# Nanobody mutations against Delphacidae Protein C10

Target, Protein C10 from Delphacidae: MAMSDSNVNFTVETAKAALTDILATLNNEENSTKLEEAKENVGNDMLKMMQYIFPLVVQIQMDVIKKYGFADNREGIIQFTQHIVAMEKEDPCIADLHSQLRAIFLPPVSIATAASL

Starting nanobody (numbered sequentially along the chain): QVQLVESGGGLVQTGGSLRLSCAASGRTSDIFAMGWFRQAPGKEREFVSSILWYDPVAFYANSVKGRFTISRDNAKNTVYLQMNSLKAEDTAVYYCAALLDPGGPPNDPSEYNYWGQGTQVTVSS

Modelled complex:
Amino acid sequence: MAMSDSNVNFTVETAKAALTDILATLNNEENSTKLEEAKENVGNDMLKMMQYIFPLVVQIQMDVIKKYGFADNREGIIQFTQHIVAMEKEDPCIADLHSQLRAIFLPPVSIATAASL
Amino acid sequence: QVQLVESGGGLVQTGGSLRLSCAASGRTSDIFAMGWFRQAPGKEREFVSSILWYDPVAFYANSVKGRFTISRDNAKNTVYLQMNSLKAEDTAVYYCAALLDPGGPPNDPSEYNYWGQGTQVTVSS
């Protein structure tokens, strides 16, 4: 396809910007306080942590991706993530940023040597 | 509307393996996550494993982590649960379920919109 990226706003460059924006939004004062409060309330119970953390992270992703041309709903977040999954295969920076986002749902990697799914 | 059909259950001895399949049909583009839940007689339905449909991130209950593996085949709209090192405690009806709400926690059965009919897994000593 000879279509120019000027009419399609979601390139590798804008994907990096979007992922960076999501991570920055999760780390802002308001949201980092919510995340820390959730962490204190559930302790180390990973399943409870997911019940409190997962909806917040998904909502923030939806709020951010609308600035990048995606609907702020199920279809939008699926399309956004499909682009990221495709791009991370070819771009190490995308892969690193996406890994940081996934790490919010997963226990911290400490001395574990096996990859989790 | 999403329809789910499980298969692969059966009788197996302790230490054995089974592979469950769940074929989804209908409006499968609406699916956000697929999950496996199980219910033993007289007990509450409990989370086993789930996988995000658009991003292959998998979640496991502690009781099955390391023994069970969830996977998906997007071309067939099918999710699998490979169950290894089976124990008597794994005996239950296993249900496949589909979650449509992107904000729904994938380990919470109350968030799942569609359910299969279930497939019996019996582990004998």

All structures here are predictions, and each binding outcome is computed from the modelled interface rather than measured.

Variant 1. Y54F removes the hydroxyl from the nanobody's CDR2 residue Tyr54, which rests against target Ile78 and Gln82. Predicted binding is essentially unchanged from the starting design, which remains the reference. Phe54 keeps both contacts, suggesting that the ring matters more than the hydroxyl.

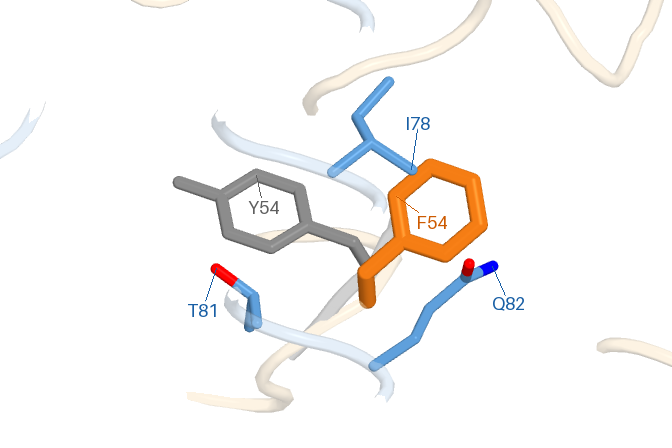
Y54F beside target Ile78, Thr81 and Gln82, with the old side chain in gray, the new one in orange and target residues in blue. Here and below, any dashes link polar atoms that lie close in one sampled model; some don't hold up in repeat predictions, and the text doesn't count them.

Variant 2. N107D puts a negative charge on CDR3 Asn107, which lies against target Leu47 and hydrogen-bonds to its backbone. Computed binding drops sharply, and the mutation is discarded. The complex cannot be modelled with confidence. Aspartate lacks the amide's hydrogen-bond donor, and its charge is probably costly beside a hydrophobic side chain.

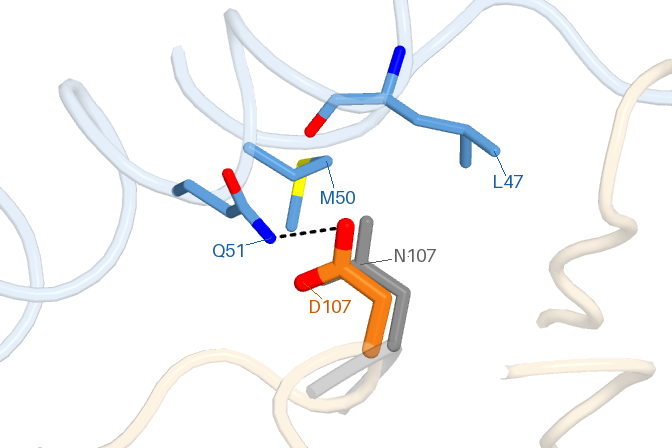
N107D with target Leu47, Met50 and Gln51.

Variant 3. G104P stiffens CDR3 at Gly104, which only grazes target Phe54. Predicted binding stays about level, so the reference stands. Proline makes just as little contact, and the loop appears to accept the restraint without profiting from it.

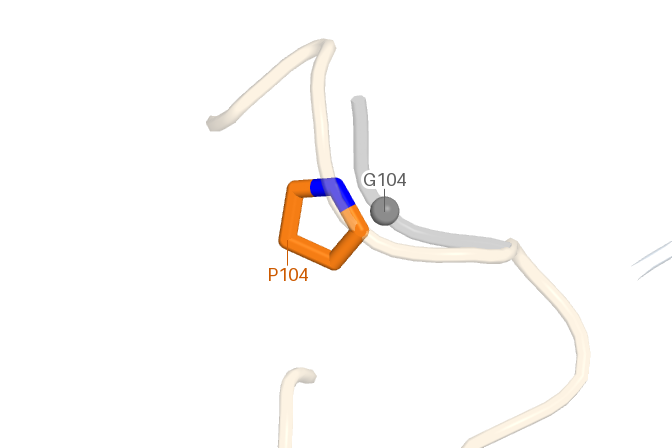
G104P, with no target residue near enough to be drawn.

Variant 4. N107F replaces Asn107, the CDR3 residue hydrogen-bonded to the backbone of target Leu47, with an aromatic ring. Predicted binding is greatly reduced, and asparagine stays. No reliable pose emerges. The side-chain hydrogen bond is no longer possible, and the ring may be too large for the space.

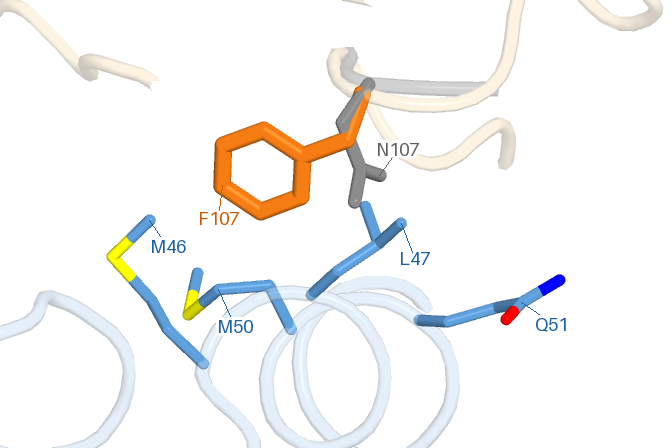
N107F with target Met46, Leu47, Met50 and Gln51.

Variant 5. D55N neutralizes CDR2 Asp55, which touches target Thr81, hydrogen-bonds to His98 and forms a salt bridge with Arg102. Computed binding goes down steeply, and the reference is kept. The nanobody's placement becomes uncertain. Because asparagine is nearly the same size as aspartate, the loss points to the carboxylate and its pairing with the target's arginine and histidine.

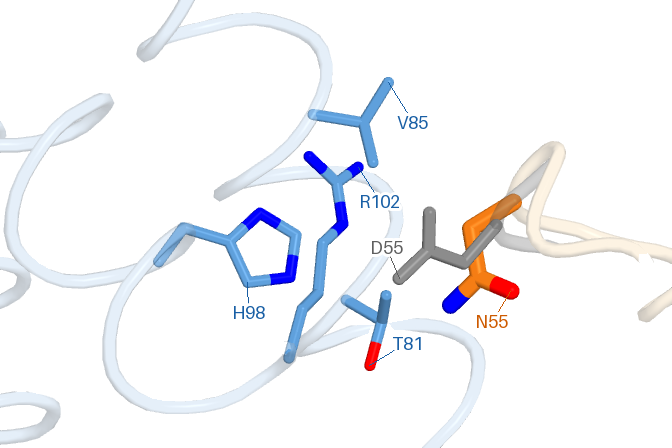
D55N laid onto the reference pose, with target Thr81, Val85, His98 and Arg102.

Variant 6. A58G removes the methyl group of CDR2 Ala58, which has no consistent contact with the target. Predicted binding holds roughly steady, and the mutation is not adopted. Glycine forms no lasting contact either, as fits a position that contributes little to the interface.

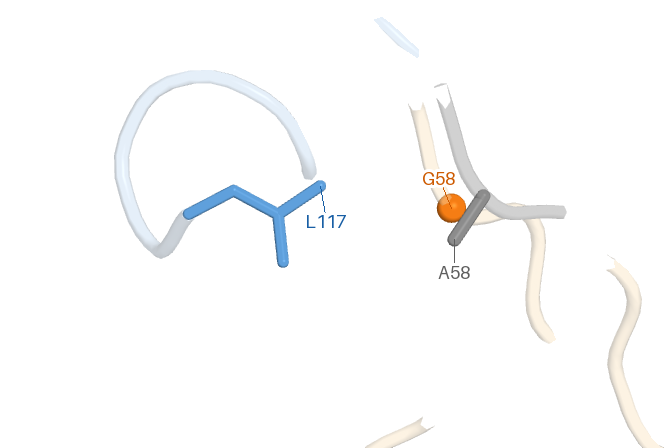
A58G with target Leu117.

Variant 7. Y54S shrinks CDR2 Tyr54, the ring lying on target Ile78 and Gln82, to a small polar residue. Computed binding falls far below the reference, so tyrosine is retained. The prediction yields no dependable pose. With phenylalanine tolerated and serine not, the likely requirement is a broad side chain covering this part of the target helix.

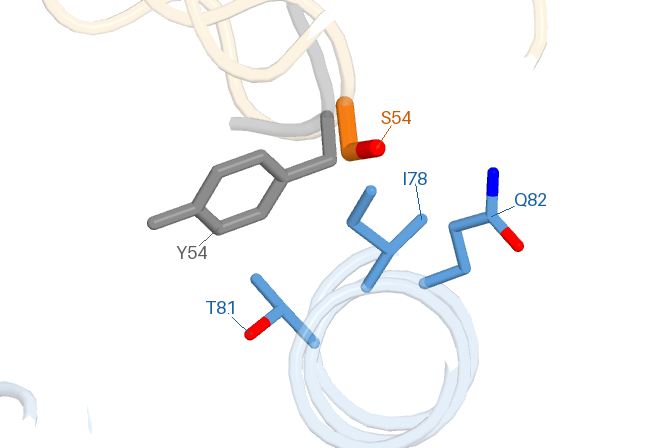
Y54S laid onto the reference pose, with target Ile78, Thr81 and Gln82.

Variant 8. V57I adds a carbon to CDR2 Val57, which sits against target Arg102. There is no appreciable change in predicted binding, and valine stays. Ile57 keeps that contact and also reaches target Phe105, while nanobody Phe59 picks up target Phe54. There seems to be room here, but the added contacts bring no clear benefit.

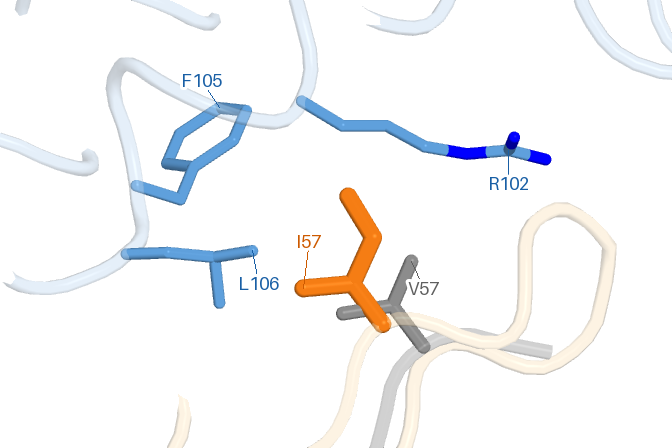
V57I with target Arg102, Phe105 and Leu106.

Variant 9. D108P places a proline at CDR3 Asp108, which only brushes target Gln51. Predicted binding is reduced, and the mutation is dropped. The model no longer settles on a trustworthy pose. So light a contact hardly explains the loss; proline may distort the loop that positions the neighboring residues.

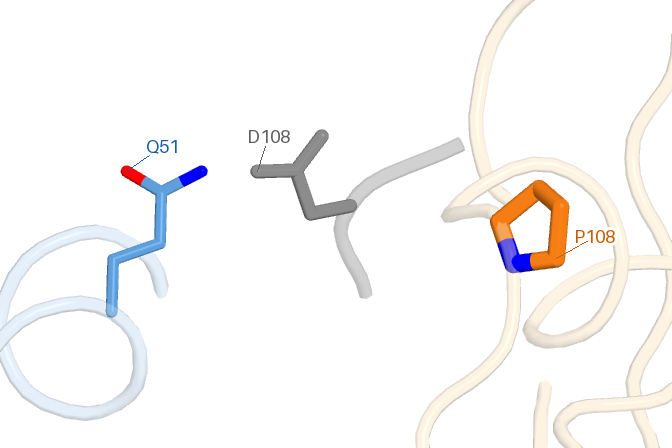
D108P laid onto the reference pose, with target Gln51.

Variant 10. N107V puts a small, branched hydrophobic residue in place of CDR3 Asn107, which contacts target Leu47 and its backbone. Computed binding goes up, and this variant becomes the reference. Val107 nestles against target Met46, Leu47 and Met50. Nanobody Pro105 also gains target Met50 and Phe54, and the backbone of nanobody Ser29 bonds to target Arg74. The asparagine's hydrogen bond is evidently replaceable. Given the aspartate and phenylalanine results, this nonpolar patch seems to prefer a compact, uncharged partner.

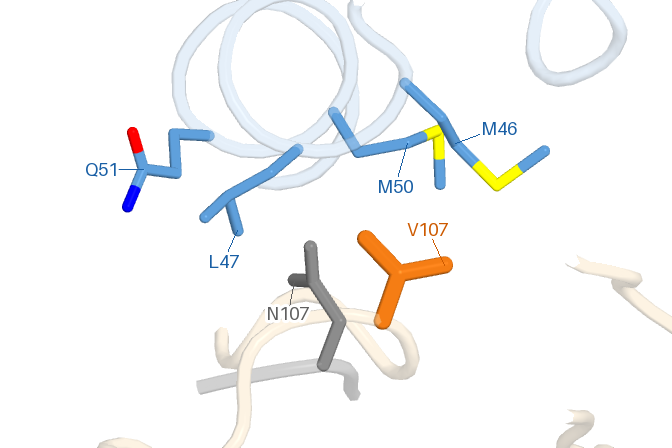
N107V with target Met46, Leu47, Met50 and Gln51.

Variant 11. P106Y swaps CDR3 Pro106, which leans on target Phe54, for a larger aromatic residue. Predicted binding is much reduced against the N107V reference, and proline stays. No pose is predicted with confidence. The proline probably both shapes the loop and fits closely against the target, and tyrosine may do neither.

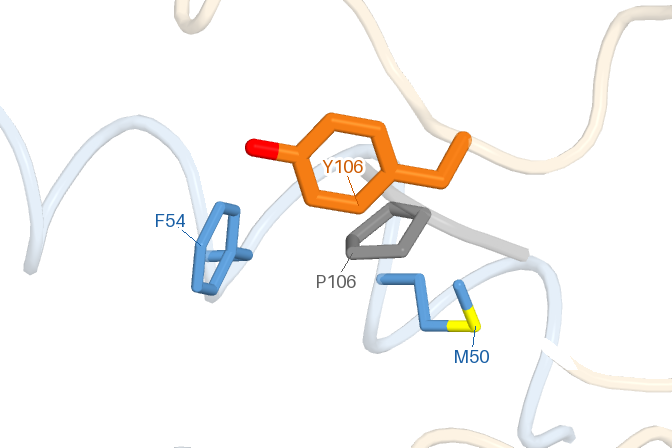
P106Y with target Met50 and Phe54.

Variant 12. G103L adds a side chain at CDR3 Gly103, which makes only glancing contact with target Phe54, Pro55 and Val58. Predicted binding is improved, and the new reference carries both N107V and G103L. Leu103 lies across target Pro55, Val58 and Gln59, and nanobody Asp55 gains a contact with target Val85. The leucine likely buries a largely hydrophobic stretch of helix that glycine leaves uncovered.

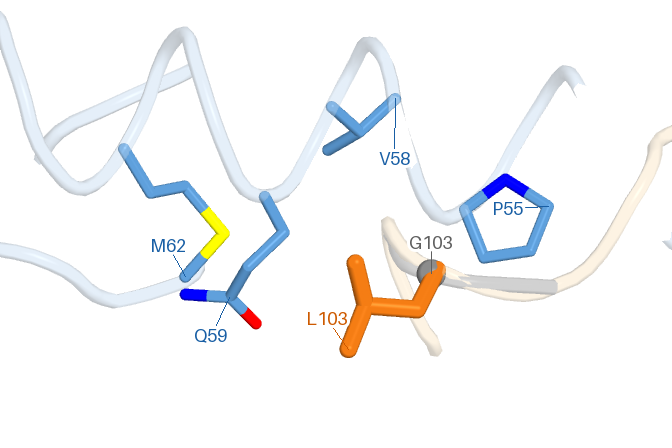
G103L with target Pro55, Val58, Gln59 and Met62.

Variant 13. F59R introduces a positive charge at CDR2 Phe59, whose ring sits among target Met50, Phe105 and Leu106. Computed binding goes down a long way, so the reference stands. The nanobody shifts, leaving Arg59 in only faint contact with target Met46 and Leu47. Nanobody Tyr54 loses target Gln82, and nanobody Asp55 loses target Thr81 and Val85. A charged group probably cannot occupy this hydrophobic cluster, and the disturbance spreads along CDR2.

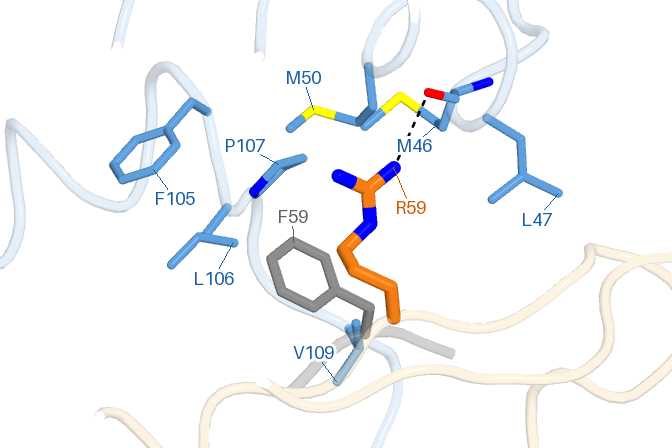
F59R with nearby target residues, including Met46, Leu47, Met50, Phe105 and Leu106.

Variant 14. D55Y puts an aromatic ring at CDR2 Asp55, which now touches target Thr81 and Val85 as well as bonding to His98 and Arg102. The result is a large fall in predicted binding, and aspartate is kept. In a shifted pose, Tyr55 meets target Thr81 and Phe105, but the hydrogen bond and salt bridge are gone. Nanobody Phe59 trades target Phe105 for Pro107, and nanobody Val57 and Pro105 each lose a partner. Together with D55N, this suggests that neither an amide nor a ring can stand in for the charge.

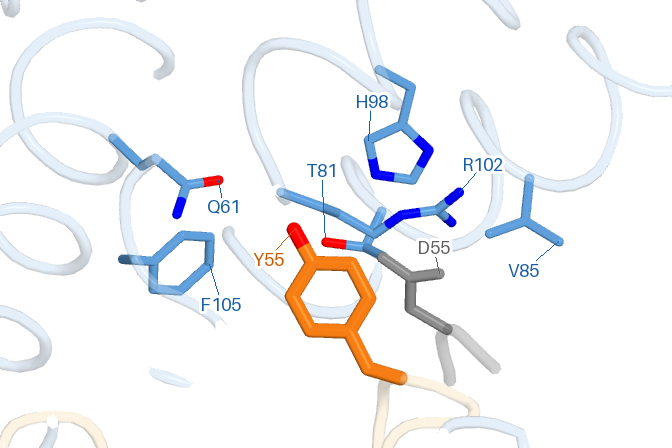
D55Y with nearby target residues, including Thr81, Val85, His98, Arg102 and Phe105.

Variant 15. L100W enlarges CDR3 Leu100, which in the current reference scarcely reaches target Arg74. Computed binding rises, and L100W joins N107V and G103L in the reference. Trp100 lies against that arginine and hydrogen-bonds to it through its own backbone. Nanobody Pro102 gains target Ile77, and nanobody Pro106 gains target Met50. The indole offers a broad face for arginine, possibly with a cation–π contribution, and may help seat the rest of the loop.

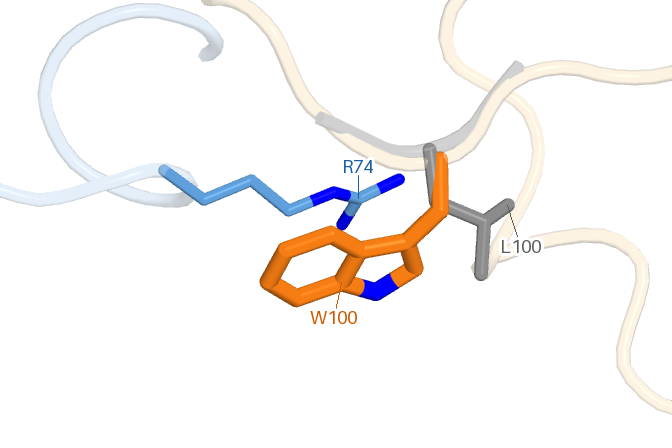
L100W with target Arg74.

Variant 16. D30G removes the side chain of CDR1 Asp30, whose backbone hydrogen-bonds to target Arg74. Predicted binding is heavily reduced, and the mutation is rejected. Gly30 is only loosely in touch with target Arg74 and Ile78, and the backbone bonds from nanobody Ser29 and Trp100 to Arg74 also disappear. Glycine may loosen CDR1, and the lost negative charge may have helped hold the arginine in place; this variant does not separate the two effects.

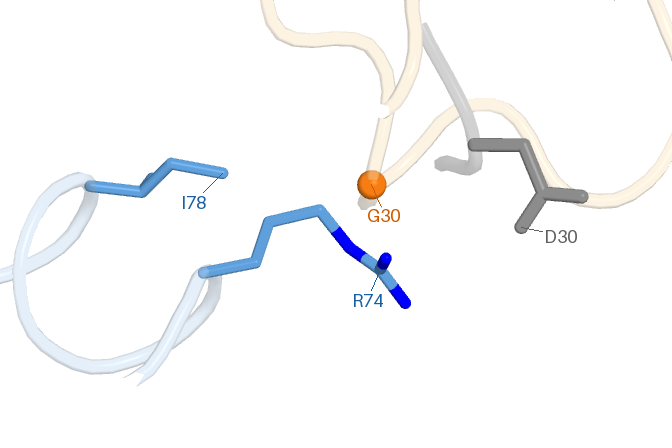
D30G with target Arg74 and Ile78.

The best design carries L100W, G103L and N107V, all in CDR3. Its interface is confidently modelled, and its predicted binding is far better than that of the starting nanobody.

Final sequence: QVQLVESGGGLVQTGGSLRLSCAASGRTSDIFAMGWFRQAPGKEREFVSSILWYDPVAFYANSVKGRFTISRDNAKNTVYLQMNSLKAEDTAVYYCAALWDPLGPPVDPSEYNYWGQGTQVTVSS

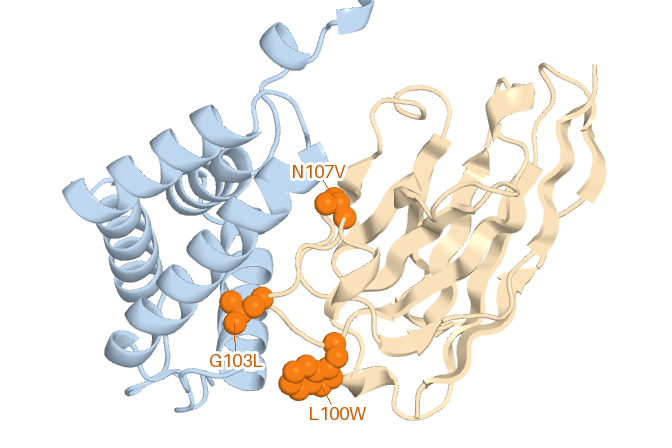
The final complex, with the target in pale blue, the nanobody in pale orange and the side chains that differ from the start as orange spheres.

The predictions favor a binder that covers the target's mostly hydrophobic helical surface from Leu47 to Met62 with well-fitted nonpolar side chains. In this nanobody, that means a compact valine at 107 against target Leu47 and Met50, proline at 106 against target Met50 and Phe54, and leucine at 103 across target Pro55, Val58, Gln59 and Met62. In CDR2, the models favor phenylalanine at 59 among target Met50, Phe105 and Leu106, and an aromatic ring at 54, with or without a hydroxyl, over target Ile78 and Gln82.

Two target arginines supply the main polar anchors. Arg102, together with His98, calls for a carboxylate at nanobody position 55. Arg74 is best served by tryptophan at nanobody position 100 and aspartate at 30, with backbone hydrogen bonds from both and from Ser29.

The modest changes tried at nanobody positions 57, 58 and 104 make little difference to predicted binding. The models argue against charge at 59 or 107, large rings at 106 or 107, loss of the ring at 54 or the charge at 55, glycine at 30 and proline at 108.